Researcher: Which surface of the target does this nanobody cover?

Modeller: A mostly helical, positively charged patch and the adjoining loop on FAD assembly factor SdhE from Hyphomicrobiales. All structures here are computed, and each mutation's effect is inferred from a prediction rather than measured.

Researcher: The target sequence is MNMRDCNVTTPADRDSTPADESRRRKLGFRCWHRGTREMDLLLGRFADANLAAMSDAEVAELERLVEAPDPELFGWIAGTRPVPANYDTPMLAAIRDFHRRHPVSGAI

The starting nanobody is QVQLQESGGGLVQAGGSLRLSCAASGNIDSIFDVGWYRQAPGKEREFVAAIFRDGGTEYADSVKGRFTISRDNAKNTVYLQMNSLKPEDTAVYYCASDSDGYWGQGTQVTVSS

Backbone model:
Amino acid sequence: MNMRDCNVTTPADRDSTPADESRRRKLGFRCWHRGTREMDLLLGRFADANLAAMSDAEVAELERLVEAPDPELFGWIAGTRPVPANYDTPMLAAIRDFHRRHPVSGAI
Amino acid sequence: QVQLQESGGGLVQAGGSLRLSCAASGNIDSIFDVGWYRQAPGKEREFVAAIFRDGGTEYADSVKGRFTISRDNAKNTVYLQMNSLKPEDTAVYYCASDSDGYWGQGTQVTVSS
Repeated sequence: MNMRDCNVTTPADRDSTPADESRRRKLGFRCWHRGTREMDLLLGRFADANLAAMSDAEVAELERLVEAPDPELFGWIAGTRPVPANYDTPMLAAIRDFHRRHPVSGAI
Repeated sequence: QVQLQESGGGLVQAGGSLRLSCAASGNIDSIFDVGWYRQAPGKEREFVAAIFRDGGTEYADSVKGRFTISRDNAKNTVYLQMNSLKPEDTAVYYCASDSDGYWGQGTQVTVSS
């Protein structure tokens, strides 16, 4: 047995690696730059509040959601369009809940 | 604060090429993330491509393999090389930086058939 066993792995890498930080920063950038002020604030604020605490699976789901066209994504979040089954996920539900709690237009 | 200026738009035939520039100025202390977006008449602004401070790039599916984003740090300028242009690429192209949604004024790209 190796008494200085450097093979004893700590549960590192899930929240502090440079690659993980870079991935989340890039996703936050995409959330903040949707092209309309309303979508920028909706997704950007959601990302600022939640992204650091997301699991890798949750990050991957948000990455997939931000590829959707904004008129469809906004309609799903606002409830004005039916949600396709493949986007009817806990991540979308979390964004809808965040939007309800932090409405963009309520700041006037 | 960083200010952005787009340039390089114009009229080009389908199948042609253009290179857009996004020049940054102001208090530029470090490399920052830059994205290109476009807006066709009557449509929402949509993502095209991004280059991040670590050199990573992302592309919308509709432009992968045709567009290339790059950066010249000495000039504080990001380029979008657009090849194999199609009429559906016709739009005003905008660049954006930082997390607060700063945008340039846009440059018109028109692709004729």

Numbering runs sequentially along each chain, with no antibody scheme. How do they meet?

Modeller: The binder's CDR1 and CDR2 loops face the target helix bearing Arg25, Lys26, Phe29 and Arg30, while CDR3 and the framework surround the target's His33. Each variant is compared with the parent sequence, the best one up to that point.

Researcher: What does R53L do in the binder's CDR2?

Modeller: Arg53 lies against the target's Arg25, bringing like charges together. The mutation is predicted to impair binding, and the variant has no reliable placement on the target. Removing a repulsion ought to help, so the contacts don't explain this. The parent sequence stays.

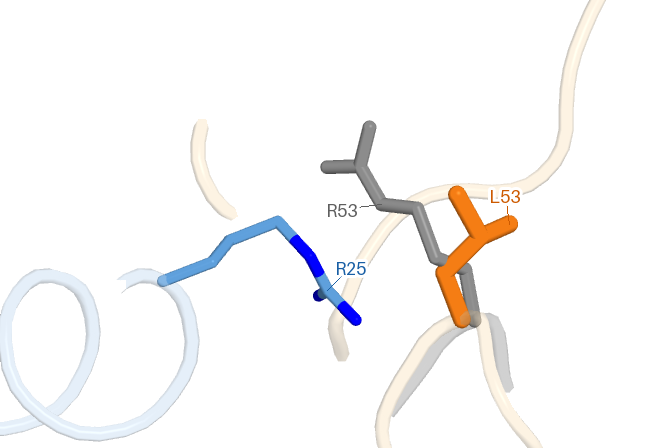
R53L near the target's Arg25, overlaid on the parent's pose, with the old side chain gray, the new one orange and target residues blue. Dashes in these pictures mark polar contacts in a single prediction; the description keeps to bonds found in a majority of the models.

Researcher: How about F52Y+D98G?

Modeller: Phe52 in CDR2 rests on the target's Lys26 and Phe29, and Asp98 in CDR3 hydrogen-bonds through its backbone to the target's His33. The pair is predicted to improve binding and enters the parent sequence. Tyr52 now also reaches the target's Arg25, while Gly98 only grazes the surface. The binder's Tyr37 loses its hydrogen bond to His33 but meets Phe29, and its Asp54 loses a salt bridge to Lys26. Broader packing along the helix may be the benefit, though neither mutation can take the credit alone.

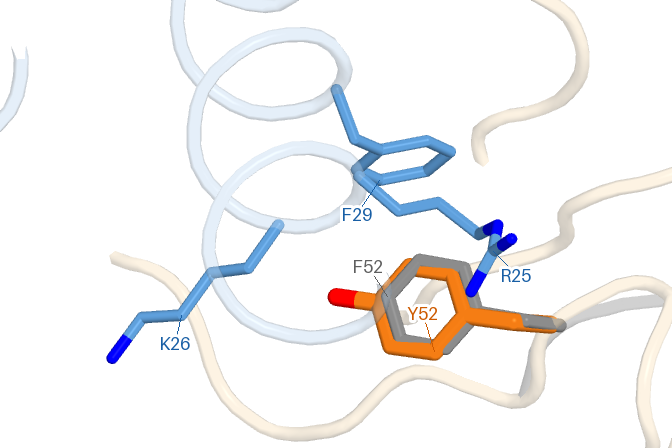
F52Y with the target's Arg25, Lys26 and Phe29, the old binder overlaid on the new pose.

Researcher: And G98Q at that CDR3 position?

Modeller: Gly98 is in faint contact with the target's Phe29 and His33. Glutamine there is predicted to impair binding. It adds little contact itself, and although the binder's Tyr37 regains its hydrogen bond, it leaves Phe29, and Tyr52 leaves the target's Arg25. Glycine may let the loop settle in a way that favors this packing, and it is retained.

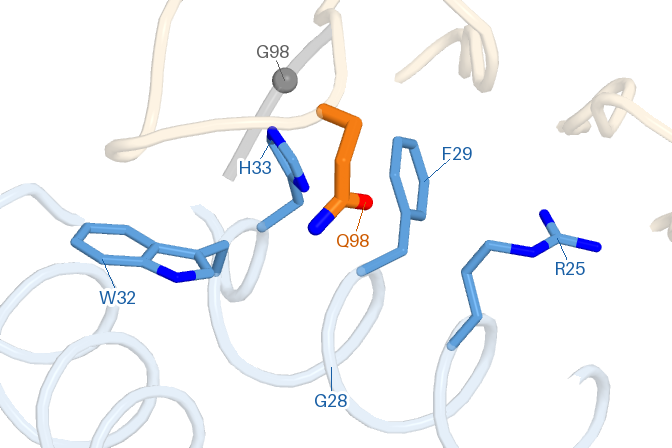
G98Q among the target's Arg25, Gly28, Phe29, Trp32 and His33.

Researcher: What happens with A96T?

Modeller: Ala96 in CDR3 sits against the target's His33. The prediction is that threonine impairs binding, with no dependable pose. A branched side chain probably crowds a space suited to a methyl group.

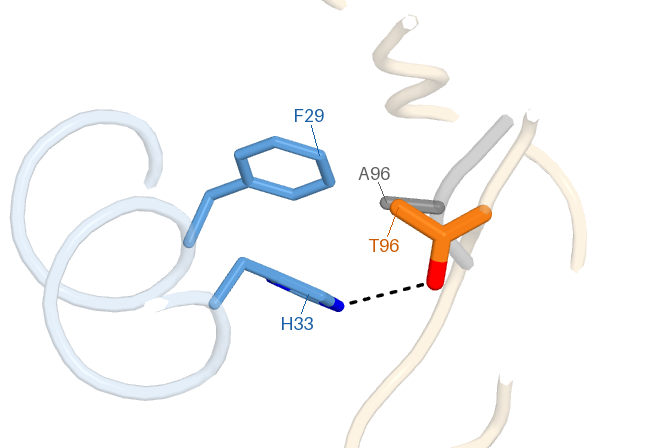
A96T beside the target's Phe29 and His33.

Researcher: What about S97M+S99F, further along CDR3?

Modeller: Both serines form backbone hydrogen bonds, Ser97 to the target's His33 and Ser99 to its Trp32. Binding is predicted to stay about the same, so the parent sequence stands. Met97 keeps its bond, as a backbone contact can, while Phe99 finds no lasting partner. The added hydrophobic bulk seems to go unused.

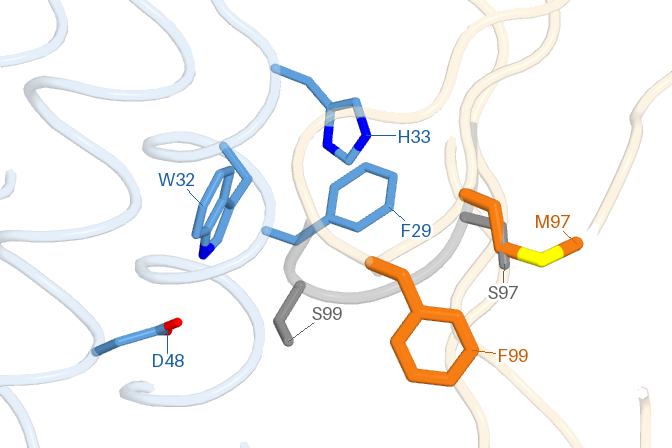
S97M+S99F with the target's Phe29, Trp32, His33 and Asp48.

Researcher: How does G101Y fare?

Modeller: Gly101 in CDR3 skims the target's Trp32, His33, Arg37 and Asp40. This variant is predicted to impair binding and cannot be placed with confidence. The ring may not fit among those neighbors, or the loop may need glycine's backbone freedom.

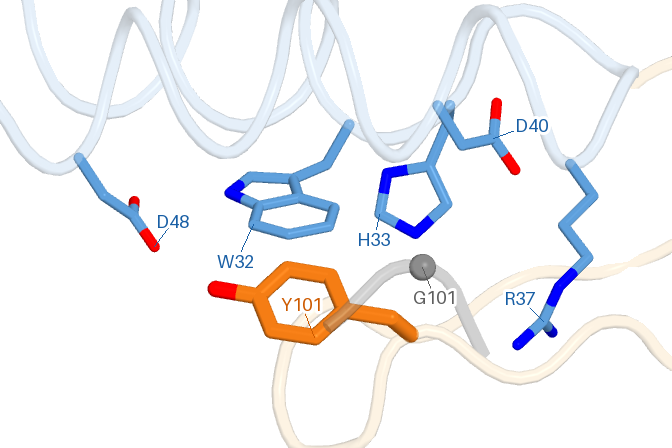
G101Y amid the target's Trp32, His33, Arg37, Asp40 and Asp48.

Researcher: And Y52F+S99R?

Modeller: Tyr52 spans the target's Arg25, Lys26 and Phe29, and Ser99 has its backbone bond to the target's Trp32. Together the mutations are predicted to impair binding. Phe52 covers the same residues, and Arg99 lies on Trp32 and forms a salt bridge with the target's Asp48. However, the binder's Ser97 loses its bond to His33, and its Asp33 no longer presses against Arg25. Those losses may outweigh the new bridge, but the blame can't be assigned to either mutation.

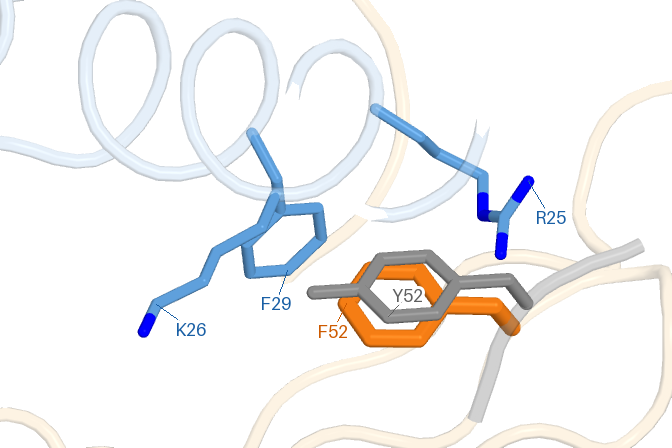
Y52F with the target's Arg25, Lys26 and Phe29.

Researcher: What comes of A96F+S99Y?

Modeller: These replace the binder's alanine against the target's His33 and its serine bonded to the target's Trp32. They are predicted to impair binding severely, leaving no credible pose. Crowding at 96 is the likelier cause, since threonine there was unfavorable and an aromatic ring at 99 was tolerated in another pair.

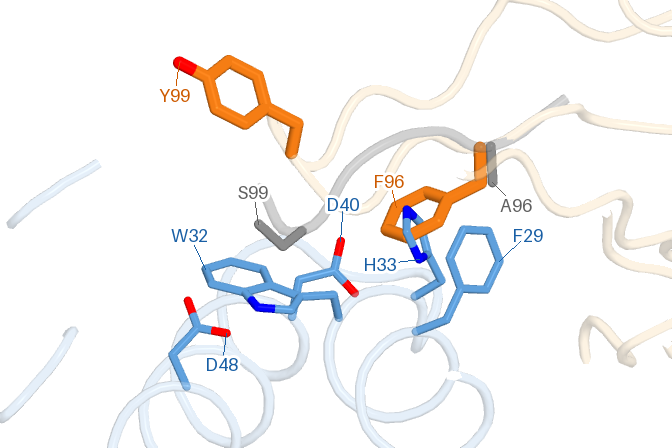
A96F+S99Y overlaid on the parent's pose, with the target's Phe29, Trp32, His33, Asp40 and Asp48.

Researcher: How about G101I+Y102W in CDR3?

Modeller: Gly101 lightly contacts the target's Trp32, His33, Arg37 and Asp40, and Tyr102 just brushes His33. The pair is predicted to greatly impair binding, and its placement is uncertain. That fits the idea that position 101 should stay glycine, although the tryptophan could contribute too.

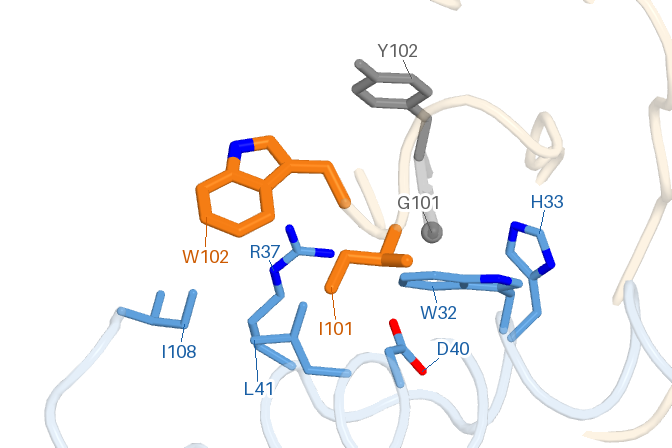
G101I+Y102W overlaid on the parent's pose, near the target's Trp32, His33, Arg37 and Asp40.

Researcher: What does D54Q+S97Q do?

Modeller: In this parent sequence, Asp54 in CDR2 forms a salt bridge with the target's Arg25, and Ser97 has its backbone bond to the target's His33. The combination is predicted to impair binding sharply, and no trustworthy complex emerges. Losing a negative charge opposite a basic helix is a plausible cause, as position 97 accepted methionine, but the two mutations aren't separated.

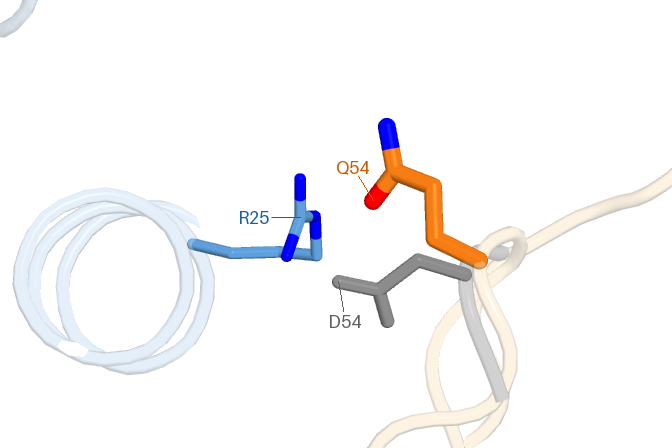
D54Q overlaid on the parent's pose, beside the target's Arg25.

Researcher: And G35R in the binder's CDR1?

Modeller: The binder's Gly35 only just reaches the target's Phe29. Arginine is predicted to impair binding by a wide margin, with no settled pose. Having no side chain here probably leaves room for the target's ring, and arginine would also bring positive charge toward a basic surface.

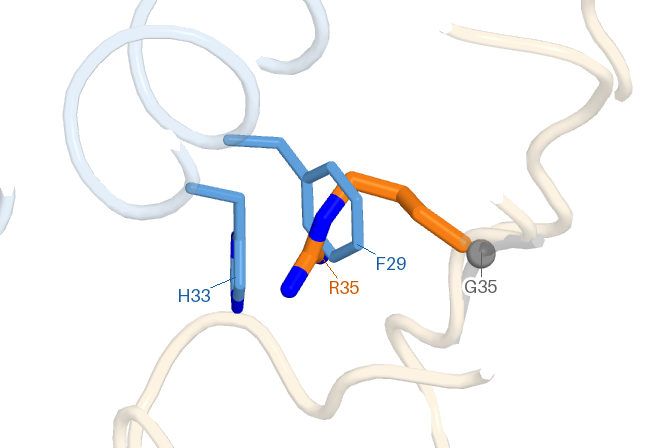
G35R overlaid on the parent's pose, with the target's Phe29 and His33.

Researcher: What about V34M+R53L?

Modeller: Val34 in CDR1 grazes the target's Phe29, and Arg53 is still near the like-charged Arg25 of the target. This variant is predicted to improve binding and becomes the parent sequence. Leu53 lies against Arg25 without repulsion, Met34 remains marginal, and the binder's Ala50 now meets Phe29. Meanwhile, the binder's Tyr52 leaves Arg25 and its Glu58 leaves the target's Lys26. R53L alone was unfavorable in the starting sequence, so its effect may depend on Met34 or on the mutations adopted since, or Met34 may supply the gain.

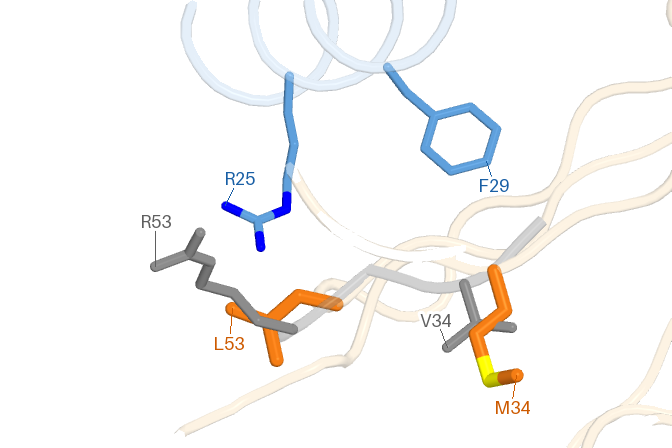
V34M+R53L with the target's Arg25 and Phe29.

Researcher: How does G35S+D100F turn out?

Modeller: The binder's Gly35 borders the target's Phe29. Asp100 in CDR3 hydrogen-bonds through its backbone to the target's Arg37 and lies near its Asp48, another acid. A large impairment of binding is predicted, without a reliable pose. Any relief of repulsion is apparently outweighed, perhaps by crowding at 35 or by the new ring disturbing CDR3.

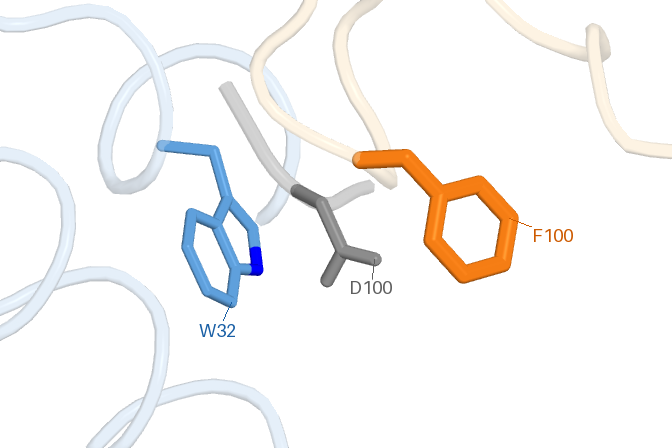
D100F overlaid on the parent's pose, near the target's Trp32.

Researcher: And Y52L?

Modeller: Tyr52 now rests on the target's Lys26 and Phe29. Leucine is predicted to impair binding. It contacts the target's Arg25 and Lys26 but loses Phe29, which suggests that an aromatic ring suits this spot better than an aliphatic chain. Tyrosine stays.

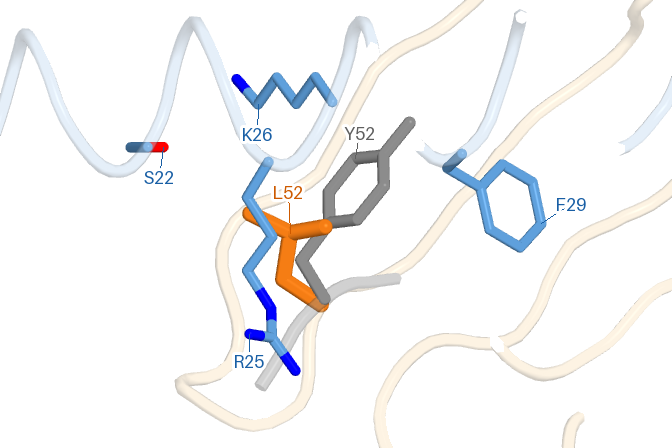
Y52L with the target's Ser22, Arg25, Lys26 and Phe29.

Researcher: What happens with G35S+Y102L?

Modeller: The binder's Gly35 is next to the target's Phe29, and Tyr102 now makes a backbone hydrogen bond to the target's His33. The pair is predicted to impair binding heavily, and the binder's position becomes unclear. Each variant that replaces Gly35 fares very poorly, hinting that even serine is too big, though serine never appears without a second mutation.

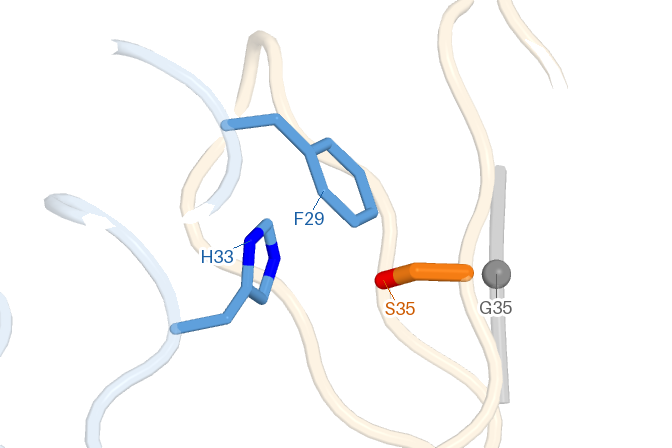
G35S overlaid on the parent's pose, with the target's Phe29 and His33.

Researcher: How about T57I in CDR2?

Modeller: Thr57 has only a glancing contact with the target's Lys26. Isoleucine is predicted to improve binding and joins the parent sequence, yet it has no consistent contact with the target. The binder's Tyr52 regains the target's Arg25 as Leu53 leaves it. The binder's Asp100 moves away from the target's Asp48, and its Glu44 from the target's Pro71. An indirect effect on loop shape is possible, but the contacts offer no clear explanation.

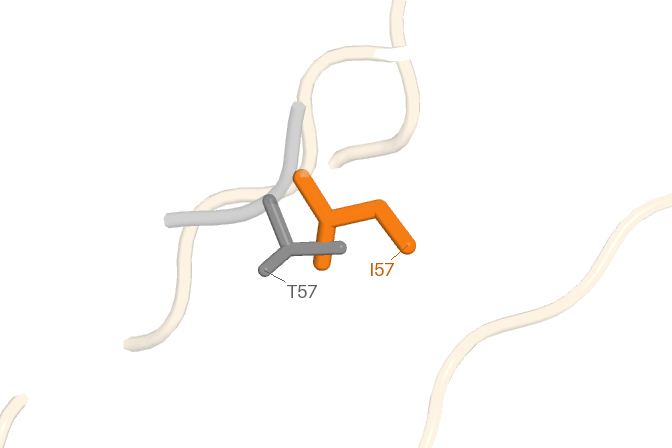
T57I, with no target residue close enough to be drawn.

Researcher: And E58Y?

Modeller: Glu58 in CDR2 forms a salt bridge with the target's Arg30. Tyrosine is predicted to impair binding drastically, and no convincing pose remains. A neutral ring cannot replace that charge pairing, which is the likely reason.

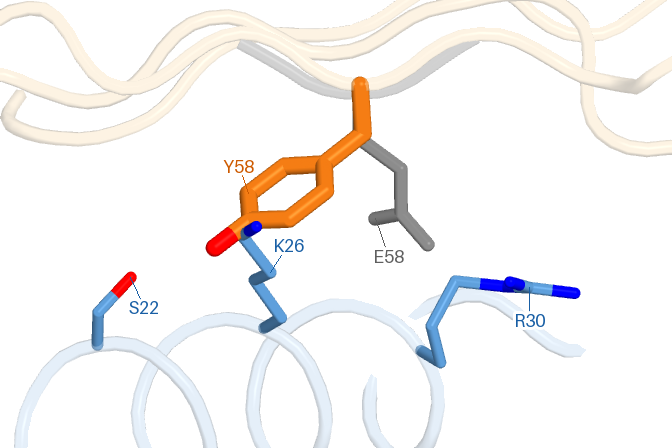
E58Y overlaid on the parent's pose, with the target's Ser22, Lys26 and Arg30.

Researcher: Which design comes out best overall?

Modeller: The one carrying V34M+F52Y+R53L+T57I+D98G. It is predicted to bind far better than the starting nanobody, although confidence in its interface is only moderate.

Its sequence is QVQLQESGGGLVQAGGSLRLSCAASGNIDSIFDMGWYRQAPGKEREFVAAIYLDGGIEYADSVKGRFTISRDNAKNTVYLQMNSLKPEDTAVYYCASGSDGYWGQGTQVTVSS

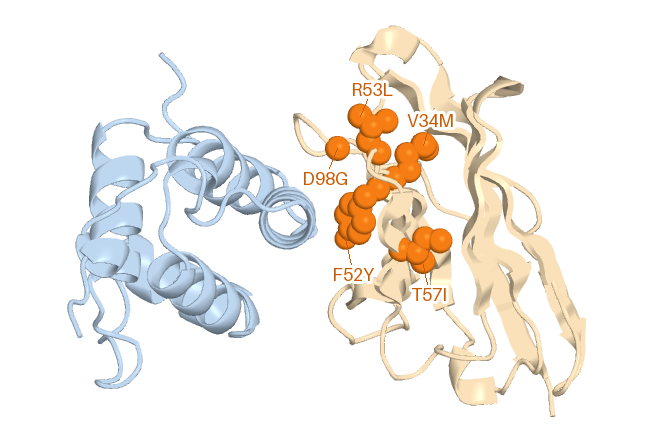
The whole final complex, with the target pale blue, the binder pale orange and side chains that differ from the start as orange spheres.

Researcher: So what does this target want from a binder?

Modeller: The predictions favor acids facing its basic helix, with the binder's Glu58 pairing with Arg30 and its Asp33 with Arg25. Asp54 is probably worth keeping too. They favor an aromatic residue at binder position 52, here tyrosine, lying across the target's Arg25, Lys26 and Phe29. The binder's Tyr37, Ala96 and Trp103 enclose the target's His33, and the backbones of binder residues 97 and 102 hydrogen-bond to it, though those framework aromatics were never varied.

Near the target's Phe29 and His33, the predictions favor small residues on the binder: glycine at 35, 98 and 101, and alanine at 96. Isoleucine at 57 is favored, as is Met34 together with Leu53, for less clear reasons. Avoid adding bulk at the small positions, removing the charge opposite Arg30, or assuming that a new salt bridge or one less repulsion will be enough to improve predicted binding.